Designing a minibinder for a plum lipid-transfer protein

How can a binder grip a mostly helical surface where small and polar side chains lie among aliphatic ones? Covering nonpolar atoms is generally favorable, but a polar group taken out of water needs a new partner. This site on non-specific lipid-transfer protein 1 from Prunus domestica poses that problem to an 87-residue minibinder. All structures and binding outcomes here are computed, not measured.

Target sequence: ITCGQVSSNLAPCINYVKGGGAVPPACCNGIRNVNNLARTTADRRAACNCLKQLSGSIPGVNPNNAAALPGKCGVNVPYKISASTNCATVK

Starting binder: SNHRFNRAAAKELAKLFDEFEAKYPSVPVNGFMFMAIFKVSEAKSKKEAKKEVEKILEDLKKKVTPEQAKDIEKLLEDFKKKVDKLN

Predicted starting complex, target first:
Amino acid sequence: ITCGQVSSNLAPCINYVKGGGAVPPACCNGIRNVNNLARTTADRRAACNCLKQLSGSIPGVNPNNAAALPGKCGVNVPYKISASTNCATVK
Amino acid sequence: SNHRFNRAAAKELAKLFDEFEAKYPSVPVNGFMFMAIFKVSEAKSKKEAKKEVEKILEDLKKKVTPEQAKDIEKLLEDFKKKVDKLN
């Protein structure tokens, strides 16, 4: 899995993570696609690191909105989407 | 429709950025990549998508070596060609 794949799938999420409100269906589909692409521990760690870099790179990300995304989309993501997540511990 | 175009263009741009990052792993492109992909995802036309990507890549070119800037121009040219082929 690459940061390009993560970025292209999660682009529809950006307005929600900045401003809240309704989560677009394309955003939830993107999270589901990233989760499905991340089949190995190494993939899940790579995806985690990409998300940390993106959250640090995009001004105005609301950390609570980002952390809430998996639950709002009904997708089981095996780590917290947060700049503080230690991706090395992701299984 | 615009949704199919936008998703296809975003995927092509992501591939081009991944190739650049593989060649130049020390260049911090991920912020530029994500913003460019976002602008393509919301673009209302091929013309708008190309214009927004060009603006972002011009900013990136200011932060890199002349050799890297040449490869960013090639990235932009390749993106424009790929977008023009999308239905």

At the start, the binder's helix 1 places Ala14 against target Gly4, while binder Asp18 hydrogen-bonds to target Thr2 and the backbone of Gly4. On helix 2, binder Asn30, Met33, Phe34, Ile37 and Phe38 cover a target patch that includes Cys3, Ser7, Ile14, Gln53 and Leu54. Each mutant is made from and compared with the baseline, the best design so far.

1. Problem: What does K44D, a charge reversal in a binder loop, do? Solution: The mutant ranks higher and becomes the baseline. Neither lysine nor aspartate keeps a lasting contact with the target, so the contacts do not explain the gain.

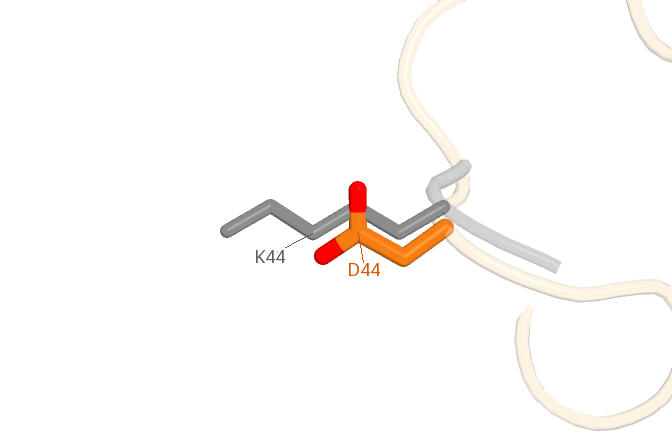
K44D, with the old side chain gray and the new one orange; target residues, blue in close-ups, are too distant to appear here. Throughout, dashed lines are the polar contacts of just the one model drawn; some don't hold up in repeat predictions, and the text doesn't count them.

2. Problem: How does A14G/S41Y, spanning helices 1 and 2, fare? Solution: Predicted binding is improved, and both mutations are kept. Binder Ser41 only grazes target Ala11, whereas tyrosine lies against target Ala11, Pro12 and Ile14. Glycine gives up most of alanine's contact with target Gly4. The binder shifts, bringing its Arg7 onto target Pro12 and its Phe34 from target Leu10, Ala11 and Ile14 to Cys3 and Gln53. A ring plausibly suits the nonpolar patch, but neither mutation is tested alone.

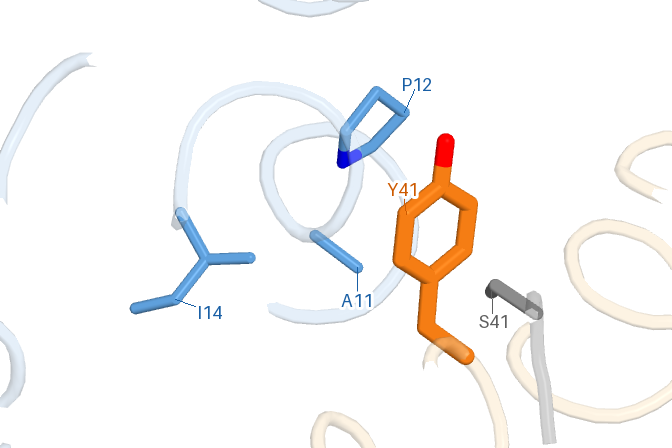
S41Y beside target Ala11, Pro12 and Ile14.

3. Problem: What follows when I37N puts an amide on helix 2? Solution: It ranks lower, and isoleucine stays. Asparagine replaces packing against target Ser7 with a hydrogen bond, while binder Arg7 loses target Pro12 and binder Phe38 loses target Leu54. The bond and the packing gained elsewhere may not repay the cost of taking an amide out of water.

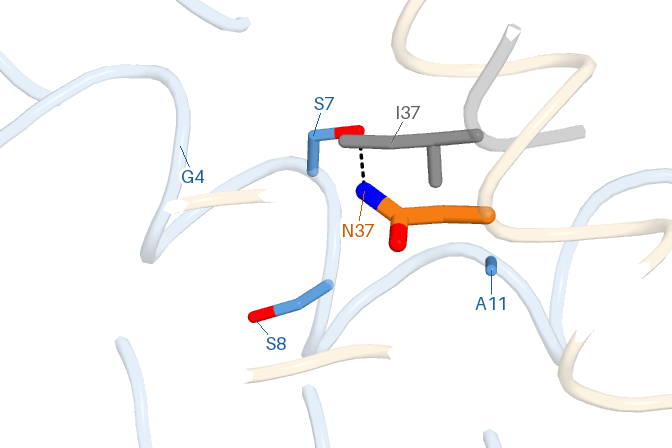
I37N with target Gly4, Ser7, Ser8 and Ala11.

4. Problem: F34A removes a ring from helix 2; what is the effect? Solution: Predicted binding is essentially unchanged, and the baseline stands. Binder Phe34 contacts target Cys3, Ser7, Gln53 and Leu54, of which alanine retains only Leu54. Binder Phe38 also loses target Ala11 and Leu54. The ring apparently contributes less here than its broad footprint suggests.

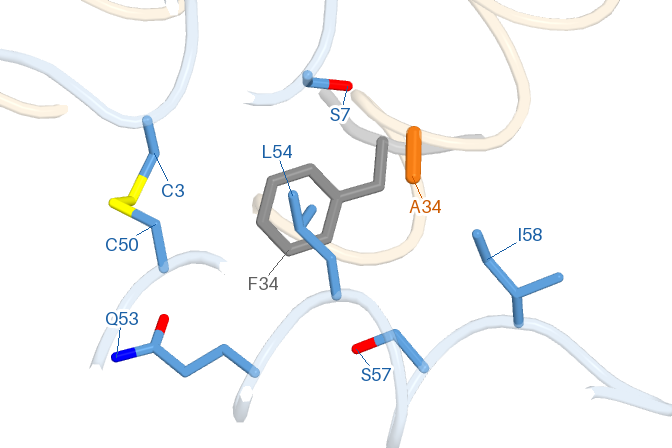
F34A among target residues including Cys3, Ser7, Gln53 and Leu54.

5. Problem: Where does M33T, on helix 2, rank? Solution: It ranks far lower and is dropped. Methionine rests on target Cys3 and Gly4, but threonine merely brushes target Ser7. The binder shifts, and its Phe34 leaves target Cys3 and Gln53 for Ala11, Ile14 and Ile58. Because glycine has no side chain to offer, covering this spot probably takes a long nonpolar residue that can reach the target's backbone.

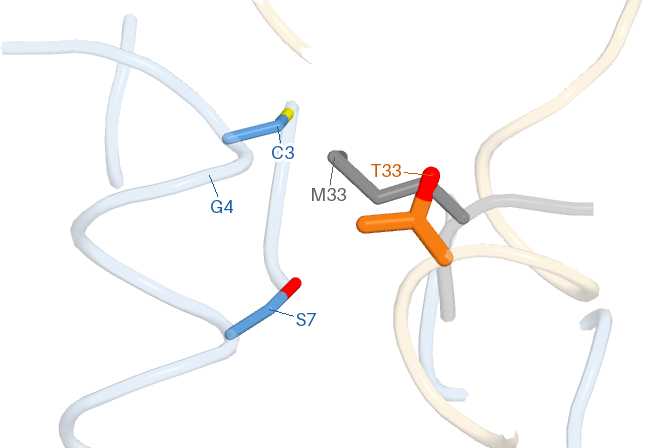
M33T near target Cys3, Gly4 and Ser7.

6. Problem: What comes of G14N/E42D, in helices 1 and 2? Solution: Predicted binding is greatly reduced, and neither mutation is kept. In the baseline, binder Gly14 skims target Gly4, and binder Glu42 skims target Ile14 and Asn15. The mutant cannot be placed reliably on the target, so its contacts are unknown. Asparagine may crowd the close approach of the helices, though aspartate could also be responsible.

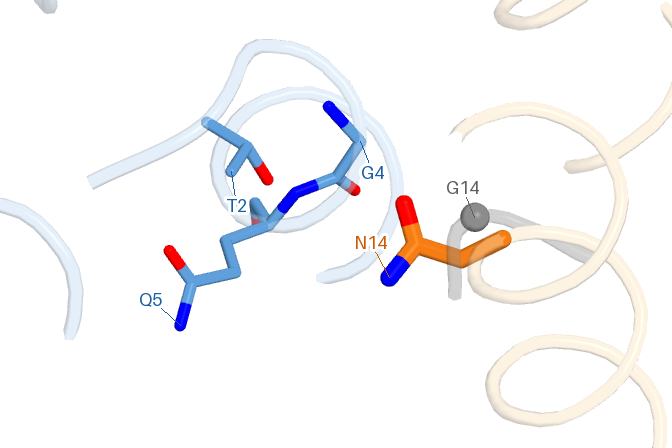
G14N with target Thr2, Gly4 and Gln5.

7. Problem: How does helix 2 respond to I37T? Solution: The mutant ranks about level and is not adopted. Threonine trades packing against target Ser7 for a hydrogen bond, as asparagine does. Binder Met35 gains target Ile58, and binder Arg7 loses target Pro12. Unlike asparagine, threonine shares isoleucine's branch at the beta carbon, which suggests that shape matters more here than the bond.

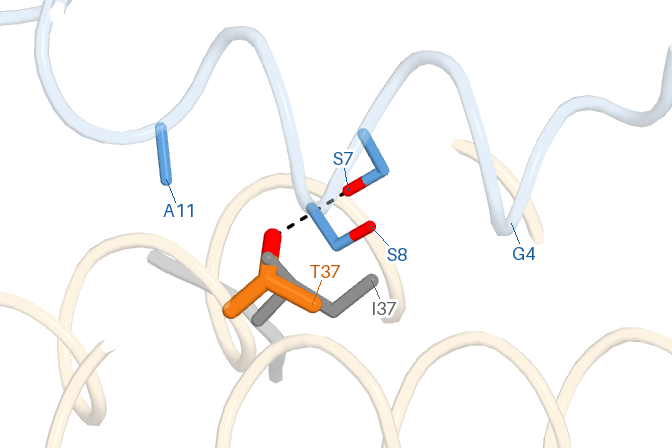
I37T beside target Gly4, Ser7, Ser8 and Ala11.

8. Problem: What happens with D18F/N30S/F34N, across helices 1 and 2? Solution: It ranks far lower, leaving the baseline in place. Binder Phe18 still touches target Thr2 but cannot reproduce aspartate's hydrogen bonds to that residue and the target Gly4 backbone. Binder Ser30 loses asparagine's bond to target Gln53 and its packing against Cys3. Binder Asn34 does bond to target Ser7 and Ser57. The lost polar anchors are a likely cause, but the mutations cannot be judged separately.

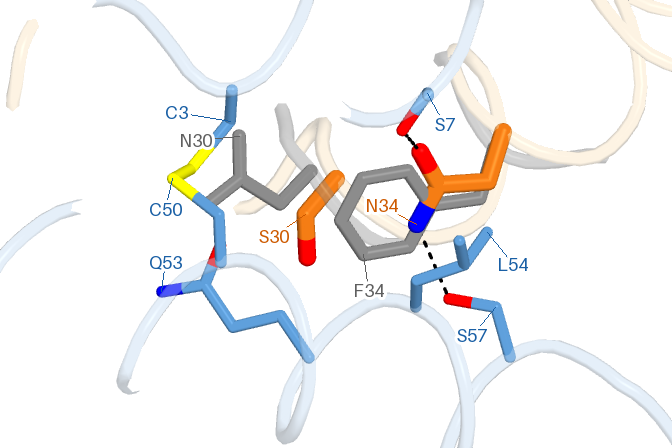
F34N and N30S with target residues including Cys3, Ser7, Gln53 and Ser57.

9. Problem: E42Q removes a charge from helix 2; how does it compare? Solution: Predicted binding is improved, and glutamine joins the baseline. Both side chains touch target Ile14 and Asn15 only lightly, and binder Arg7 loses target Pro12, so no added contact accounts for the result. A neutral amide may be easier to accommodate beside these uncharged residues.

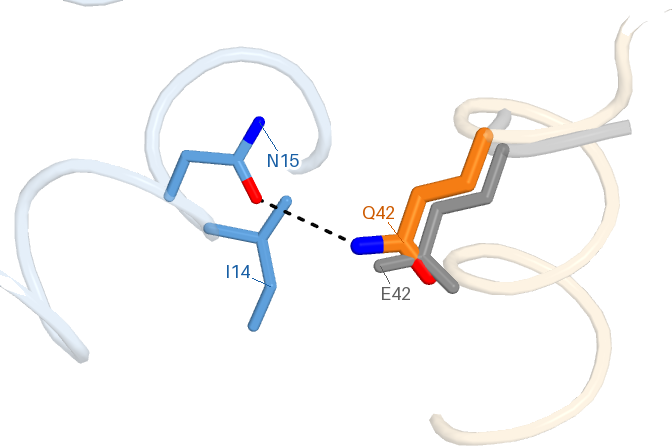
E42Q next to target Ile14 and Asn15.

10. Problem: What is the result of F34V on helix 2? Solution: The mutant ranks lower and is set aside. Valine keeps target Leu54 and reaches Ile58 but gives up Ser7 and Gln53, while binder Phe38 loses target Ala11 and Leu54. Since alanine is tolerated with similar losses, reduced size is an insufficient explanation. Valine's branching may fit this helical position poorly, although the two mutants have different baselines.

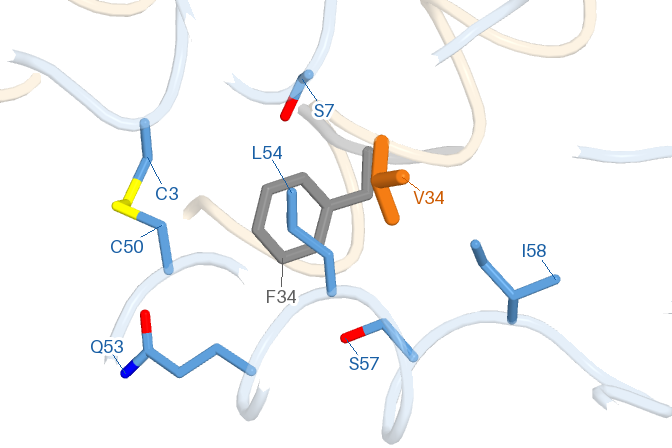
F34V amid target residues including Ser7, Gln53, Leu54 and Ile58.

11. Problem: How does F38A, a turn farther along helix 2, fare? Solution: It ranks higher and is carried forward. Binder Phe38 contacts target Ala11, Ile14, Leu54 and Ile58, whereas alanine touches only Ile14. However, binder Phe34 now leaves target Gln53 and gains Leu10 and Ala11, and binder Met33 gains target Ser7. Removing the ring seems to let its neighbors settle against the target helix.

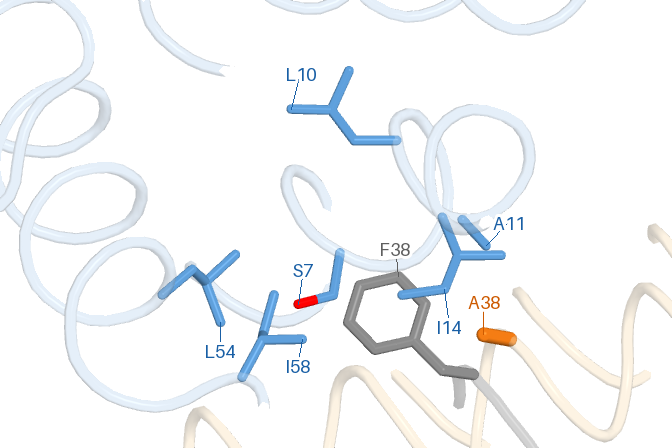
F38A with target Ser7, Leu10, Ala11, Ile14, Leu54 and Ile58.

12. Problem: What does K50I do on helix 3? Solution: Predicted binding is about the same, so the baseline is retained. Neither residue engages the target steadily, which is consistent with the lack of effect.

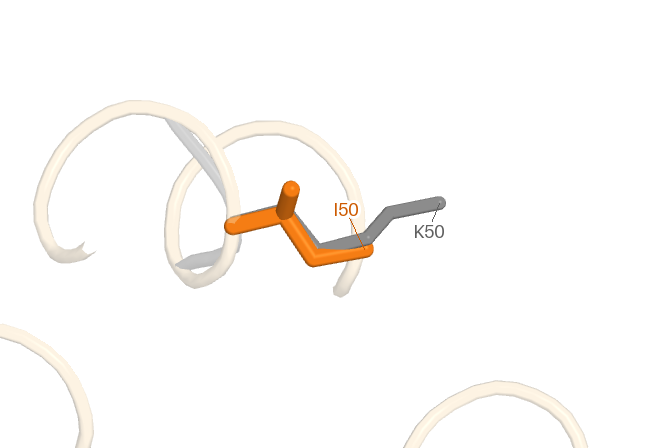
K50I, with no target residue near enough to draw.

13. Problem: Where does R7L/G14A/Q42E, in helices 1 and 2, land? Solution: It ranks far lower and is discarded. The new contacts look attractive: binder Leu7 meets target Pro12, binder Ala14 presses on target Gly4, and binder Glu42 swaps the hydrogen bond that glutamine now makes with target Asn15 for a salt bridge to target Lys18. Yet binder Met33 loses target Ser7, and binder Phe34 loses target Leu10 and Ala11. Gains at the edge may come at the expense of central packing. The earlier E42Q result casts suspicion on glutamate without clearing the other mutations.

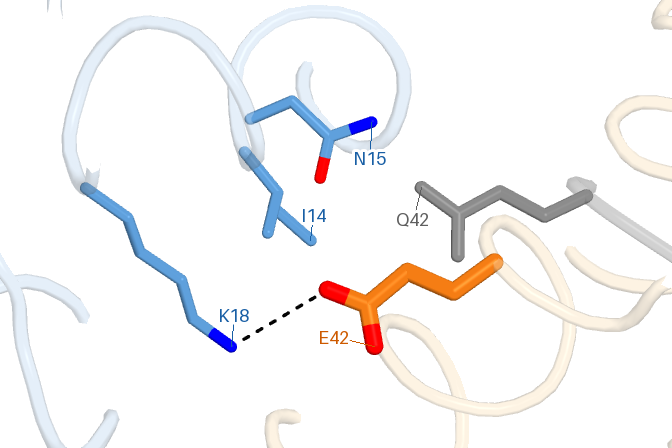
Q42E near target Ile14, Asn15 and Lys18.

14. Problem: What is the effect of K11L/M33E/M35L, also in helices 1 and 2? Solution: Predicted binding is sharply reduced, and the baseline holds. Binder Leu11, like lysine, hardly reaches target Ser8, and binder Leu35 loses methionine's contact with target Pro59. Binder Glu33 keeps target Ser7 and hydrogen-bonds to the Gly4 backbone, but forfeits the packing over Cys3 and Gly4. A cost for burying charge in methionine's place would agree with the M33T result, though it is not isolated here.

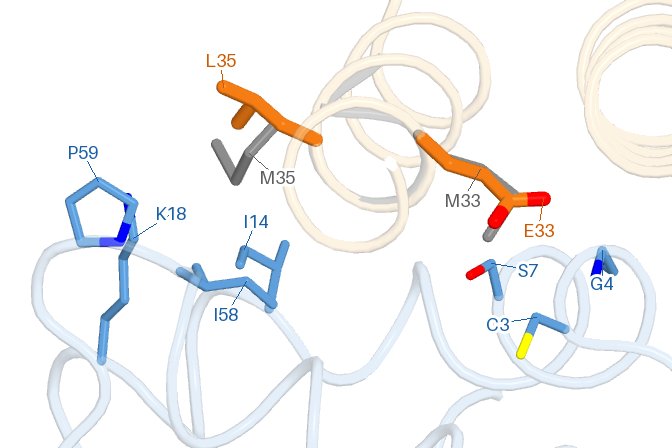
M33E and M35L with target residues including Cys3, Gly4, Ser7 and Pro59.

15. Problem: E21K reverses a charge on helix 1; what follows? Solution: The ranking hardly moves, and glutamate stays. Either side chain makes only glancing contact with target Cys3, so the sign of the charge seems to matter little.

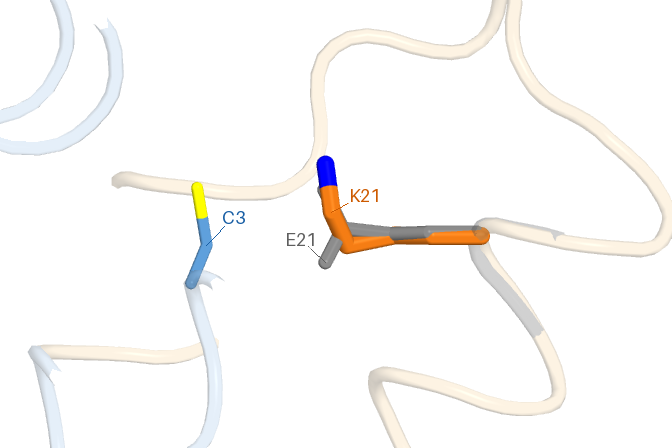
E21K beside target Cys3.

16. Problem: How does I37M, on helix 2, compare? Solution: It ranks far lower and is not kept. Methionine preserves isoleucine's contacts with target Ser7 and Ser8 and adds Gly4, so lost contact is no explanation. With threonine tolerated and asparagine disfavored, the likeliest reading is that this position suits a compact, beta-branched side chain.

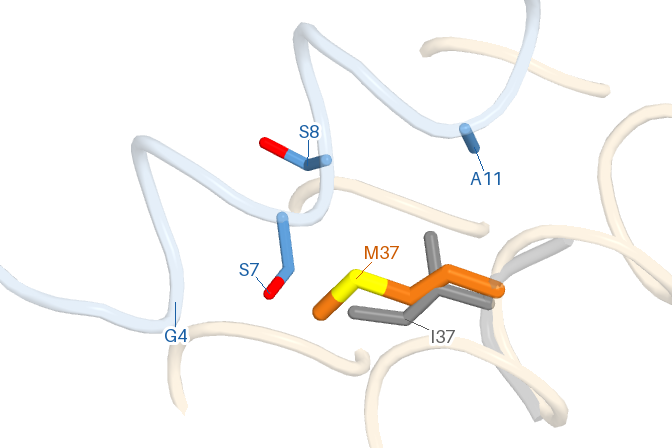
I37M with target Gly4, Ser7, Ser8 and Ala11.

17. Problem: What comes of F5W/N6T/K50I, in helices 1 and 3? Solution: Predicted binding is improved, and all three mutations are kept. None of these positions contacts the target steadily, before or after. Elsewhere, binder Ile37 gains target Ala11 and binder Tyr41 hydrogen-bonds to the target Ser8 backbone, while binder Gln42 loses its bond to target Asn15. Since K50I alone is neutral, an indirect effect of the helix 1 mutations, or of the combination, is plausible.

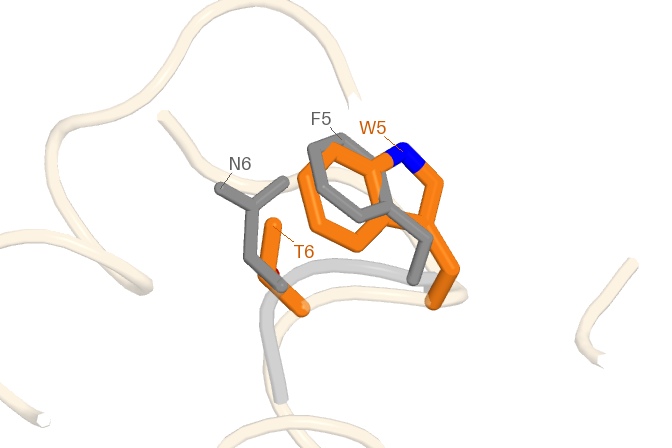
F5W and N6T, with no target residue close enough to show.

The best design carries F5W/N6T/A14G/F38A/S41Y/E42Q/K44D/K50I. It ranks far higher than the start, and its interface is predicted with confidence.

Final binder: SNHRWTRAAAKELGKLFDEFEAKYPSVPVNGFMFMAIAKVYQADSKKEAIKEVEKILEDLKKKVTPEQAKDIEKLLEDFKKKVDKLN

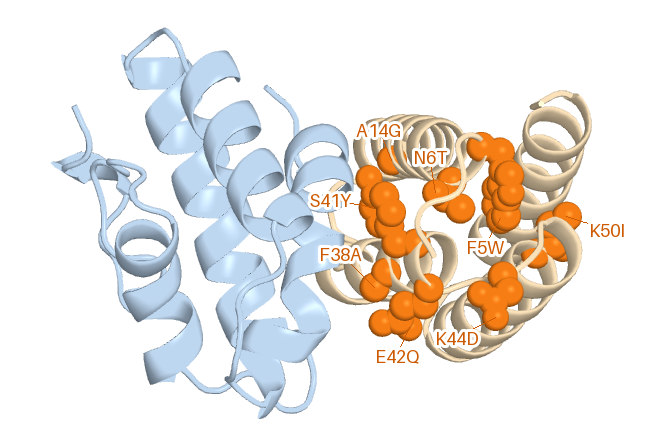
The final complex, with the target pale blue, the binder pale orange and side chains that differ from the start as orange spheres.

Against this target, the predictions favor a nonpolar face on helix 2 flanked by hydrogen bonds. At one end, binder Asp18 bonds to target Thr2 and the Gly4 backbone, and binder Asn30 bonds to target Gln53. At the other, binder Tyr41 covers target Ala11 and Pro12 and bonds to the Ser8 backbone. Between them, the favored binder has a long, uncharged methionine at 33 over target Cys3 and Gly4, a beta-branched isoleucine or threonine at 37 against target Ser7, and a small alanine at 38. Binder Phe34 spreads over target Leu10, Ala11, Ile14, Leu54 and Ile58, although alanine matches it in an earlier baseline.

The predictions also favor glutamine over glutamate at binder position 42, aspartate over lysine at 44 and, on evidence from combined mutations only, glycine at 14. They disfavor threonine at 33, valine at 34, and asparagine or methionine at 37. Less certainly, they disfavor a charge at 33 and the loss of the polar anchors at 18 and 30. A new hydrogen bond or salt bridge is no assurance of better predicted binding, especially when central packing is lost with it.